# Side-chain swaps in a minibinder against a YhcH/YjgK/YiaL family protein

The target was a YhcH/YjgK/YiaL family protein from Lactobacillaceae. Its site spanned several strands and the neighboring loops and helices, a largely polar surface mixing acidic, basic and aromatic side chains.

Target sequence: MFISNKSDSTATFLSNIPALKPVFDFLKNTDLSSLELGKHDISAGIFANVQEYDTKEEKLGRWESHKKYIDFQYIISGQERIKTTSNSKLTLKDDELDKKDALYYEKYQGSTSLIELHQDDFGVFLPEDAHEACLNLDSVSHVKKAVIKIPYSLLF

Starting 74-residue minibinder: MTPLEILEELLRAARRAAARGGTAAAYREISRLFRRFQREVAVPYEIAIPSDVYPSDLEAFVDVLRDVRAEVRQ

A model of the two together, with the target as the first chain:
């Protein structure tokens, strides 16, 4: 898991990984504020899912992880909280890998990492990085987000 | 509109976009309806839905909405 800002050293480090360079080129060369909602193909099976929503209270959150794709979640505007922990600590509830590349988990009361993402912050979630996303910080926020899906096989 | 009517309108918009390919206008309509669904259906009825299905896979999104509709009808 990586948590950074577009201007920070972790972003520069990641941008030097050849398989990730197209992701950072897309982010650099695109006017994100005007980027249309929906799916945008990038290269090599990498695509961006651009979405817009209201954040929610944790009781409406859902723990999930993915196997085929790595999530690169980039906040274009607004802010949200994401909770994360190793999926090895969670109890599987629903297996939707074939339909949606998703595993869904039971609510979890144990230790988690609390991540706060603001505009131009991003999180990178590998298959073991289960997350409960789109949560309120203090109050409801209107979020525009690019979820860039990176084939796991491109890196591993 | 009732919760079911809001959900049906969102489902119809998602199905049209899935069948025809998503245009910018189609995704904006879905976004508007989804935010209305969040405020008027998901929150009051405590419906949890996957946060990253919409709108990257419109067919998967349609399937999720059909499941929610079945739940709301009960």
């Amino acid at each position: 898991m990586f948590i950074s800002n577009k201007s920070d050293s972790t972003a520069t480090f990641l941008s030097n990984i050849p398989a990730l360079k197209p992701v950072f080129d897309f982010l650099k060369n695109t006017d994100l504020s005007s980027l249309e909602l929906g799916k945008h193909d990038i290269s090599a099976g990498i695509f961006a899912n651009v979405q817009e929503y209201d954040t929610k209270e944790e009781k409406l959150g859902r723990w999930e992880s993915h196997k085929k794709y790595i999530d690169f979640q980039y906040i274009i505007s607004g802010q949200e909280r994401i909770k994360t922990t190793s999926n090895s600590k969670l109890t599987l509830k629903d297996d939707e890998l074939d339909k949606k590349d998703a595993l869904y988990y039971e609510k979890y009361q144990g230790s988690t990492s609390l991540i706060e993402l603001h505009q131009d912050d991003f999180g990178v979630f590998l298959p073991e990085d289960a997350h409960e996303a789109c949560l309120n910080l203090d109050s409801v926020s209107h979020v525009k987000k690019a979820v860039i899906k990176i084939p796991y096989s491109l890196l591993f | 509109m009732t919760p079911l009517e809001i959900l049906e309108e969102l489902l119809r918009a998602a199905r049209r976009a899935a069948a025809r390919g998503g245009t910018a206008a189609a995704y904006r309509e879905i976004s508007r309806l989804f935010r209305r669904f969040q405020r008027e259906v998901a929150v009051p009825y405590e419906i949890a839905i996957p946060s990253d299905v919409y709108p990257s896979d419109l067919e998967a999104f349609v399937d999720v909405l059909r499941d929610v509709r079945a739940e709301v009808r009960q």

From the binder's second helix, R28 and R35 formed salt bridges with target E36 and D54, while F34 lay against target Y53. The following loop ran across target N49, Q51, R62 and E64, and the third helix met target K100. All structures and binding effects here were computed, not measured.

Each mutant was built on the current lead, initially the starting design, and compared with it.

## 1. A42V/Y54F

A42V/Y54F was predicted to be an affinity-reducing change. Binder Y54 had rested on target Q51 and hydrogen-bonded to it through the backbone, whereas F54 kept no stable contact. Position 42 only grazed target L60 either way. Losing the tyrosine hydroxyl may have shifted the loop, though neither swap was tested alone.

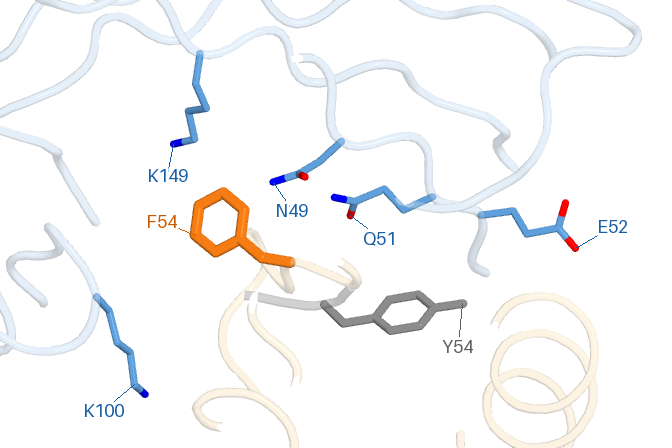
Y54F near target N49, Q51 and E52, with the old side chain gray, the new one orange and target residues blue. These views use one predicted model apiece and draw its polar contacts as dashes; the text counts only contacts that most of the models share.

## 2. A24G/S56G

The computed verdict on A24G/S56G was a roughly equivalent binder, and the lead stayed. The glycines loosened contacts with target E36 and N49, respectively, suggesting that the small side chains they replaced had contributed little.

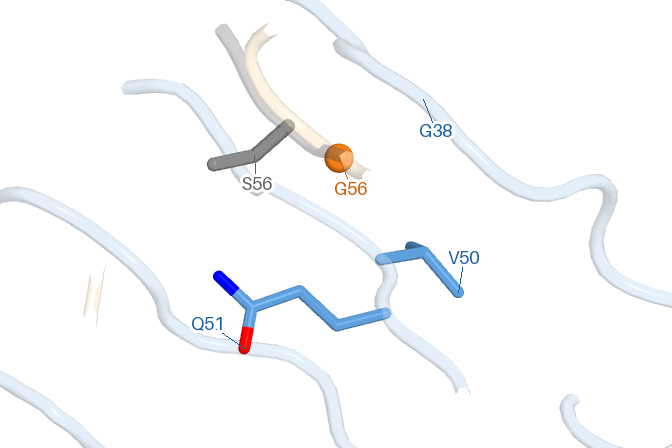
S56G near target G38, V50 and Q51, with the old binder laid onto the new pose.

## 3. R35Q/I49K

R35Q/I49K was expected to bind far more weakly than the current lead, and could not be placed reliably. Glutamine lacked the charge that had paired binder R35 with target D54. The new lysine may also have been repelled by target K56 and R62.

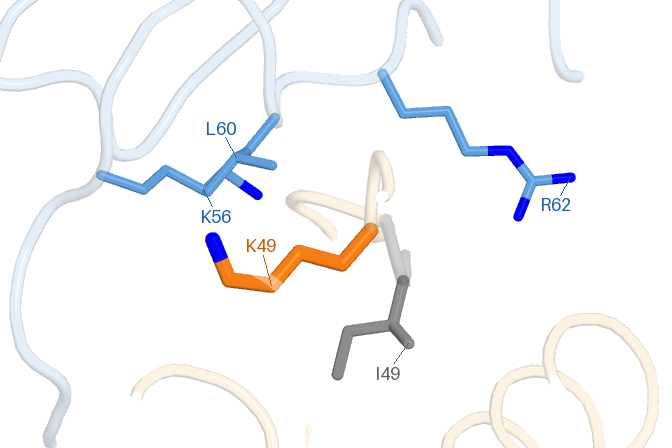
I49K beside target K56, L60 and R62.

## 4. F34M/R39Q/I49W

With F34M/R39Q/I49W in place, the modelled binder fell far behind the current lead. Its position became uncertain. Binder F34 had offered target Y53 an aromatic partner, while R39 and I49 had only brushed the target. Losing that ring or crowding the loop with tryptophan could have been responsible.

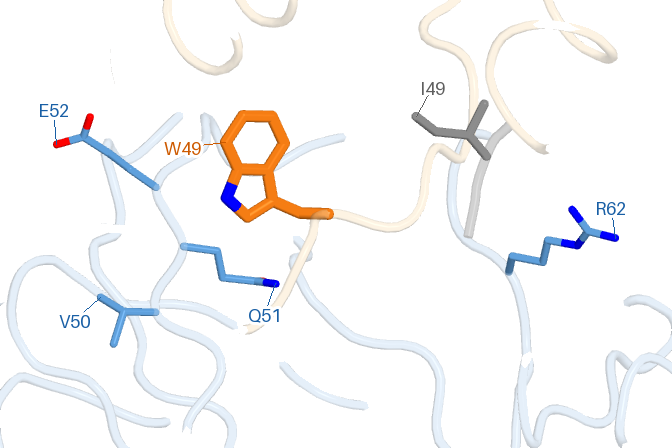
I49W laid onto the earlier pose, near target Q51, E52 and R62.

## 5. R15E/F34Y/A42L

R15E/F34Y/A42L greatly enhanced predicted affinity and became the current lead. Binder Y34 kept an aromatic ring against target Y53, L42 skimmed target L60, and E15 had no lasting contact. Elsewhere, binder V53 gained packing against target K100, while R35 lost its hydrogen bond to target H142. These modest shifts did not explain so large a gain.

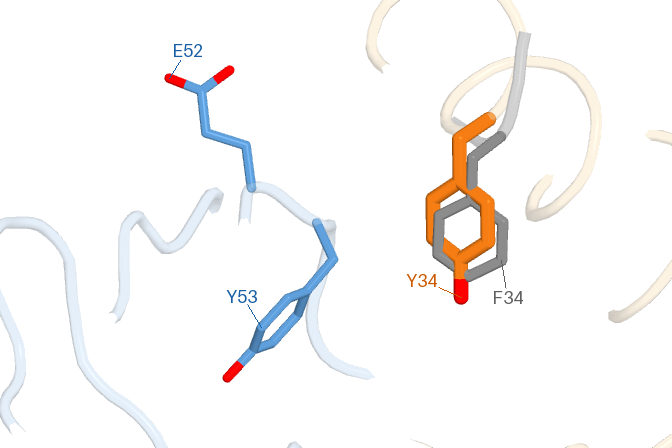
F34Y beside target E52 and Y53.

## 6. A24M/Y27E/S51Y/Y54L

A24M/Y27E/S51Y/Y54L was computed to be a strongly affinity-reducing change, with no dependable binding mode. In the lead, binder Y27 covered target L37 and G38, S51 hydrogen-bonded to target E64, and Y54 bonded to target N49, Q51 and E52. Removing both rings while enlarging position 51 probably disturbed helix and loop contacts together.

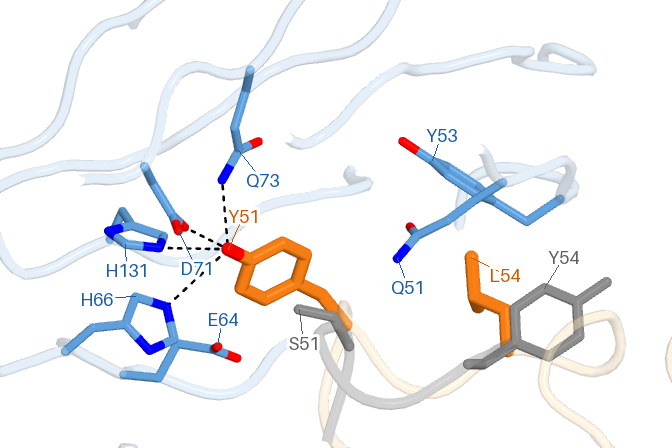
S51Y/Y54L near target Q51, Y53, E64 and H66.

## 7. R35T/D52E/S56I

For R35T/D52E/S56I, the predicted verdict was a severely impaired binder. The short, neutral T35 lost the salt bridge to target D54. Binder E52 paired with target K149 but sat near the target's acidic E64 and D71, and binder I56 gave up serine's hydrogen bonds to target N49. The new ion pair apparently could not offset these costs.

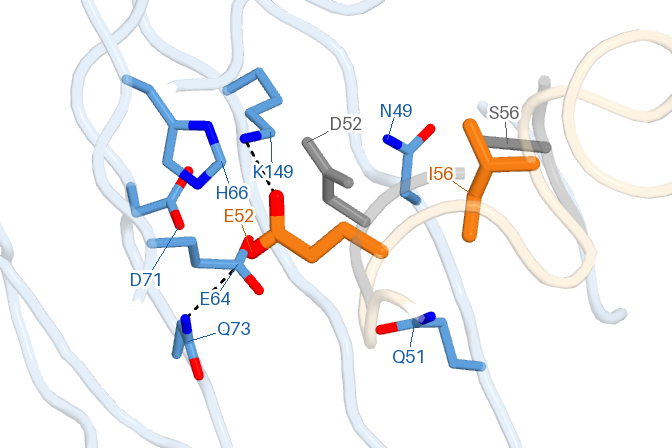
D52E/S56I among target N49, E64, D71 and K149.

## 8. Q38M/L42Y

Q38M/L42Y was expected to show much weaker binding than the current lead. No convincing complex emerged. Binder Q38 had hydrogen-bonded to the backbone of target D54, a role methionine was poorly suited to fill. Tyrosine may also have been too bulky beside target L60.

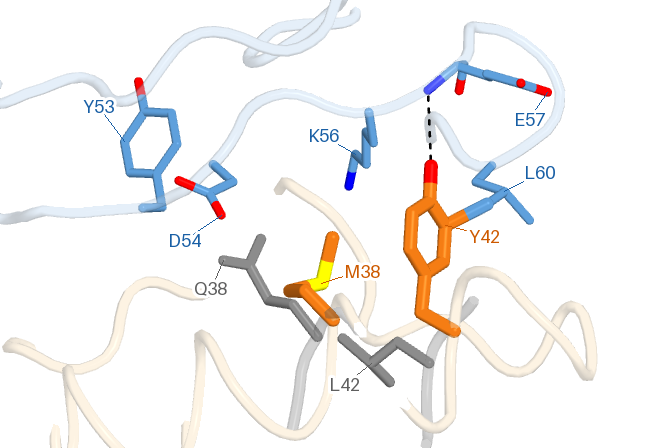
Q38M/L42Y near target Y53, D54 and L60.

## 9. S56Y/L58P/R66E/V72I

With S56Y/L58P/R66E/V72I in place, the binder was predicted to outbind the current lead, and replaced it. Binder Y56 lost serine's side-chain hydrogen bond to target N49 but kept the backbone one, and its ring reached target F47 as well as K39 and N49. This broader packing plausibly helped, although the other three swaps, all without lasting target contacts, could have acted through the fold or overall charge.

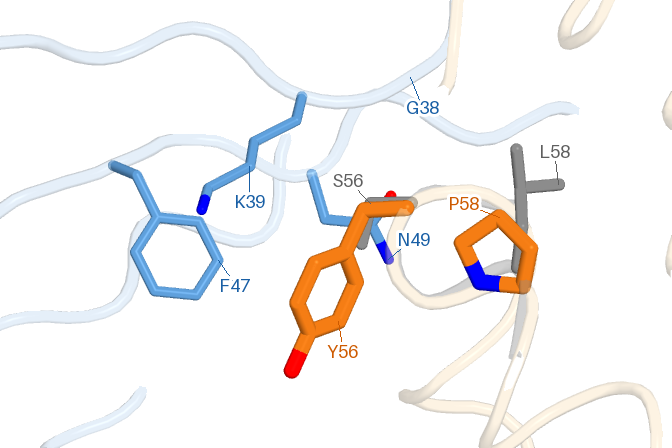
S56Y/L58P with target K39, F47 and N49.

## 10. Y27K/R35H/Y56N

Y27K/R35H/Y56N sharply diminished computed affinity and left the binder's placement unresolved. The swaps removed the rings lying on target L37 and F47, along with the arginine paired with target D54. Any of these losses could have contributed.

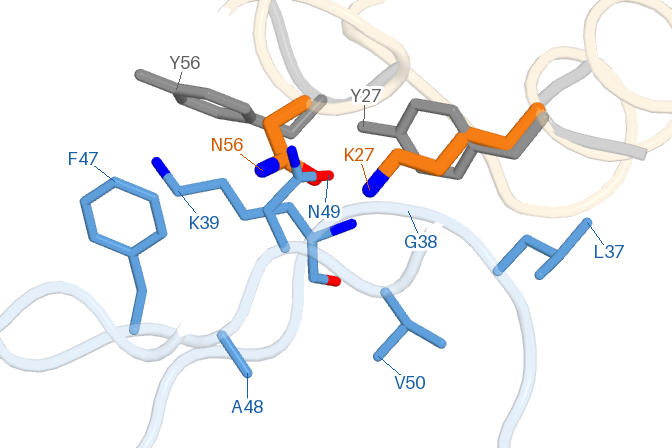
Y27K/Y56N laid onto the earlier pose, near target L37, K39, F47 and N49.

## 11. A24L/R35H/Y54E

A24L/R35H/Y54E was modelled as a heavily affinity-reducing change, without a trustworthy pose. Histidine, shorter than arginine and mostly neutral, was an unlikely partner for target D54. Glutamate at binder position 54 also replaced a ring with a negative charge near target E52.

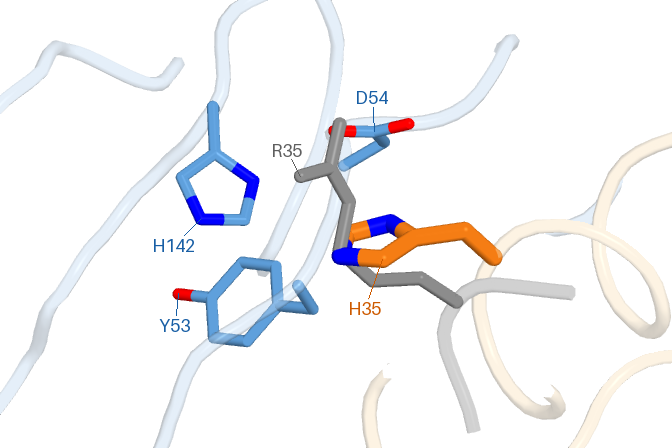
R35H beside target Y53, D54 and H142.

## 12. I49V/S51N

The predicted verdict on I49V/S51N was an improved binder, and it became the current lead. Binder V49 touched the target only lightly, and N51 retained the backbone hydrogen bond to target Q51. Nearby, binder A48 gained packing on target R62, while D52 gained a hydrogen bond to target Y104 and lost bonds to target N49, H66 and K149. The benefit may have come from the loop resettling.

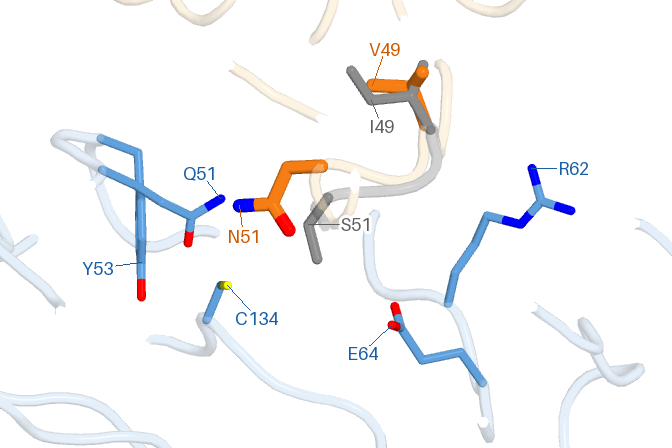
I49V/S51N near target Q51, R62 and E64.

## 13. R35H/Y56F/A60D

R35H/Y56F/A60D was expected to bind far less tightly than the current lead. Binder H35 lay against target Y53 and H142 but made no salt bridge, and F56 lost target K39, F47 and the backbone bond to N49. Binder D60 scarcely reached target K99 and K100, so its charge apparently offered little compensation.

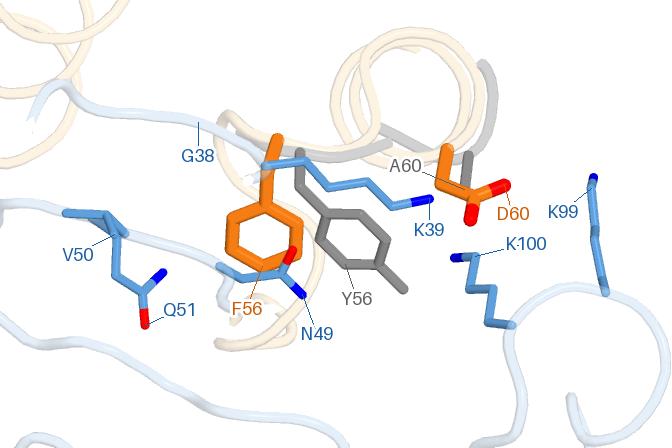
Y56F/A60D near target G38, N49, K99 and K100.

## 14. R35E/L42I

With R35E/L42I in place, the binder was predicted to fall well short of the current lead, and found no clear docking position. Binder L42 had hardly met target L60, so the likelier cause was the charge reversal, which set an acid opposite target D54.

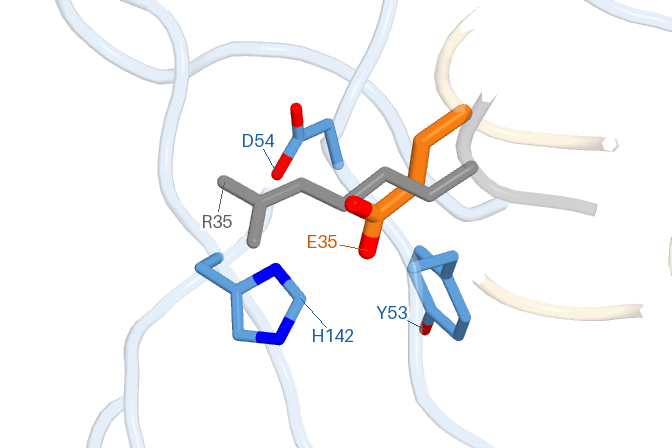
R35E beside target Y53, D54 and H142.

## 15. A48Y/D52Y/V64E

A48Y/D52Y/V64E greatly lowered modelled affinity, leaving the complex poorly defined. Binder A48 had nestled against target L60 and R62, and D52 against target H66 and Y104, where tyrosines may not have fitted. Binder V64 had been only a marginal contact for target K100.

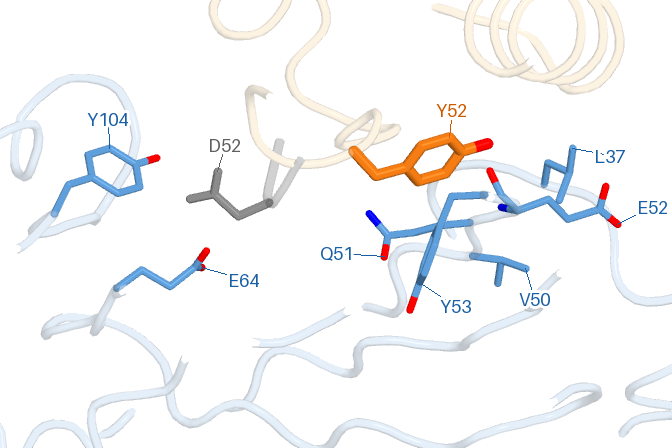
D52Y laid onto the earlier pose, near target Q51, E64 and Y104.

## 16. R35N/I47M/N51L/D52Q

R35N/I47M/N51L/D52Q was predicted to be a steeply affinity-reducing change, with no reliable arrangement. Neutralizing binder D52 might have eased repulsion from target E64. Any such relief seemed outweighed by the other changes, which included losing the charged partner of target D54 and adding leucine to a polar patch.

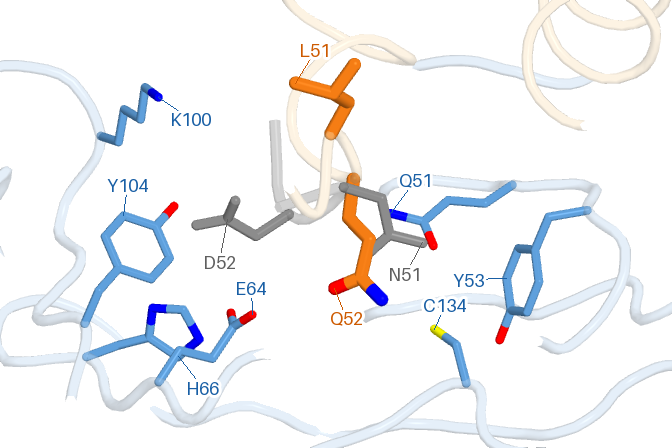
N51L/D52Q among target Q51, E64, H66 and Y104.

## 17. Y54N/Y56R

Y54N/Y56R was expected to show far weaker binding than the current lead. Its pose was uncertain. The two binder tyrosines had covered target F47, N49 and Q51, so their loss probably loosened the loop from that strand. Arginine also risked repulsion from target K39.

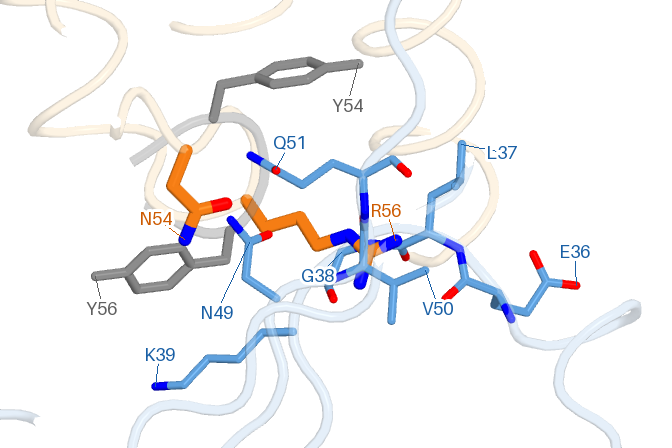
Y54N/Y56R laid onto the earlier pose, near target K39, N49 and Q51.

## 18. Y27T/R35K

With Y27T/R35K in place, the modelled binder underperformed the current lead. Binder T27 still touched target L37 but lost G38. Binder K35 stayed against target H142 without bridging to D54, suggesting that arginine's reach and forked tip mattered beyond its charge.

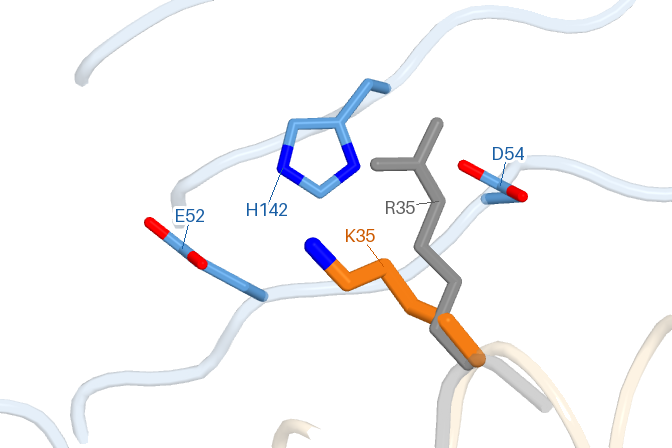
R35K beside target E52, D54 and H142.

## The final design

Mutant 12 was the best overall, carrying R15E/F34Y/A42L/I49V/S51N/S56Y/L58P/R66E/V72I. It was predicted to bind far better than the start.

Final sequence: MTPLEILEELLRAAERAAARGGTAAAYREISRLYRRFQREVLVPYEIAVPNDVYPYDPEAFVDVLEDVRAEIRQ

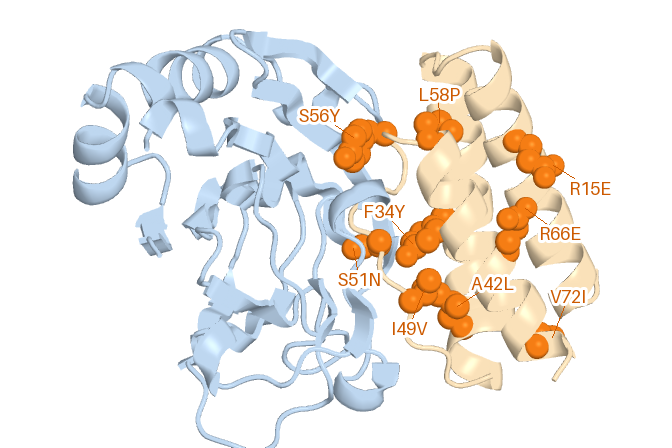
The final complex, with the target pale blue, the binder pale orange and side chains that differ from the start as orange spheres.

## What this target wanted

On the binder's second helix, the predictions favored arginines at 28 and 35 opposite target E36 and D54, tyrosines at 27 and 34 over target L37 and Y53, and glutamine at 38 for the backbone of target D54. Every mutant replacing R35 lost ground, though each carried other swaps.

In the binder's loop, they favored compact residues from 48 to 52, with polar ones at 51 and 52, followed by tyrosines at 54 and 56 that combined ring packing with backbone hydrogen bonds to the target strand. Binder E46, paired with target K59, and the packing residues P50, V53 and P55 were never varied, nor was R28.

The predictions argued against combinations that broke the bridge to target D54, stripped out the interface tyrosines, or put large aromatic side chains at binder positions 48, 49, 51 or 52.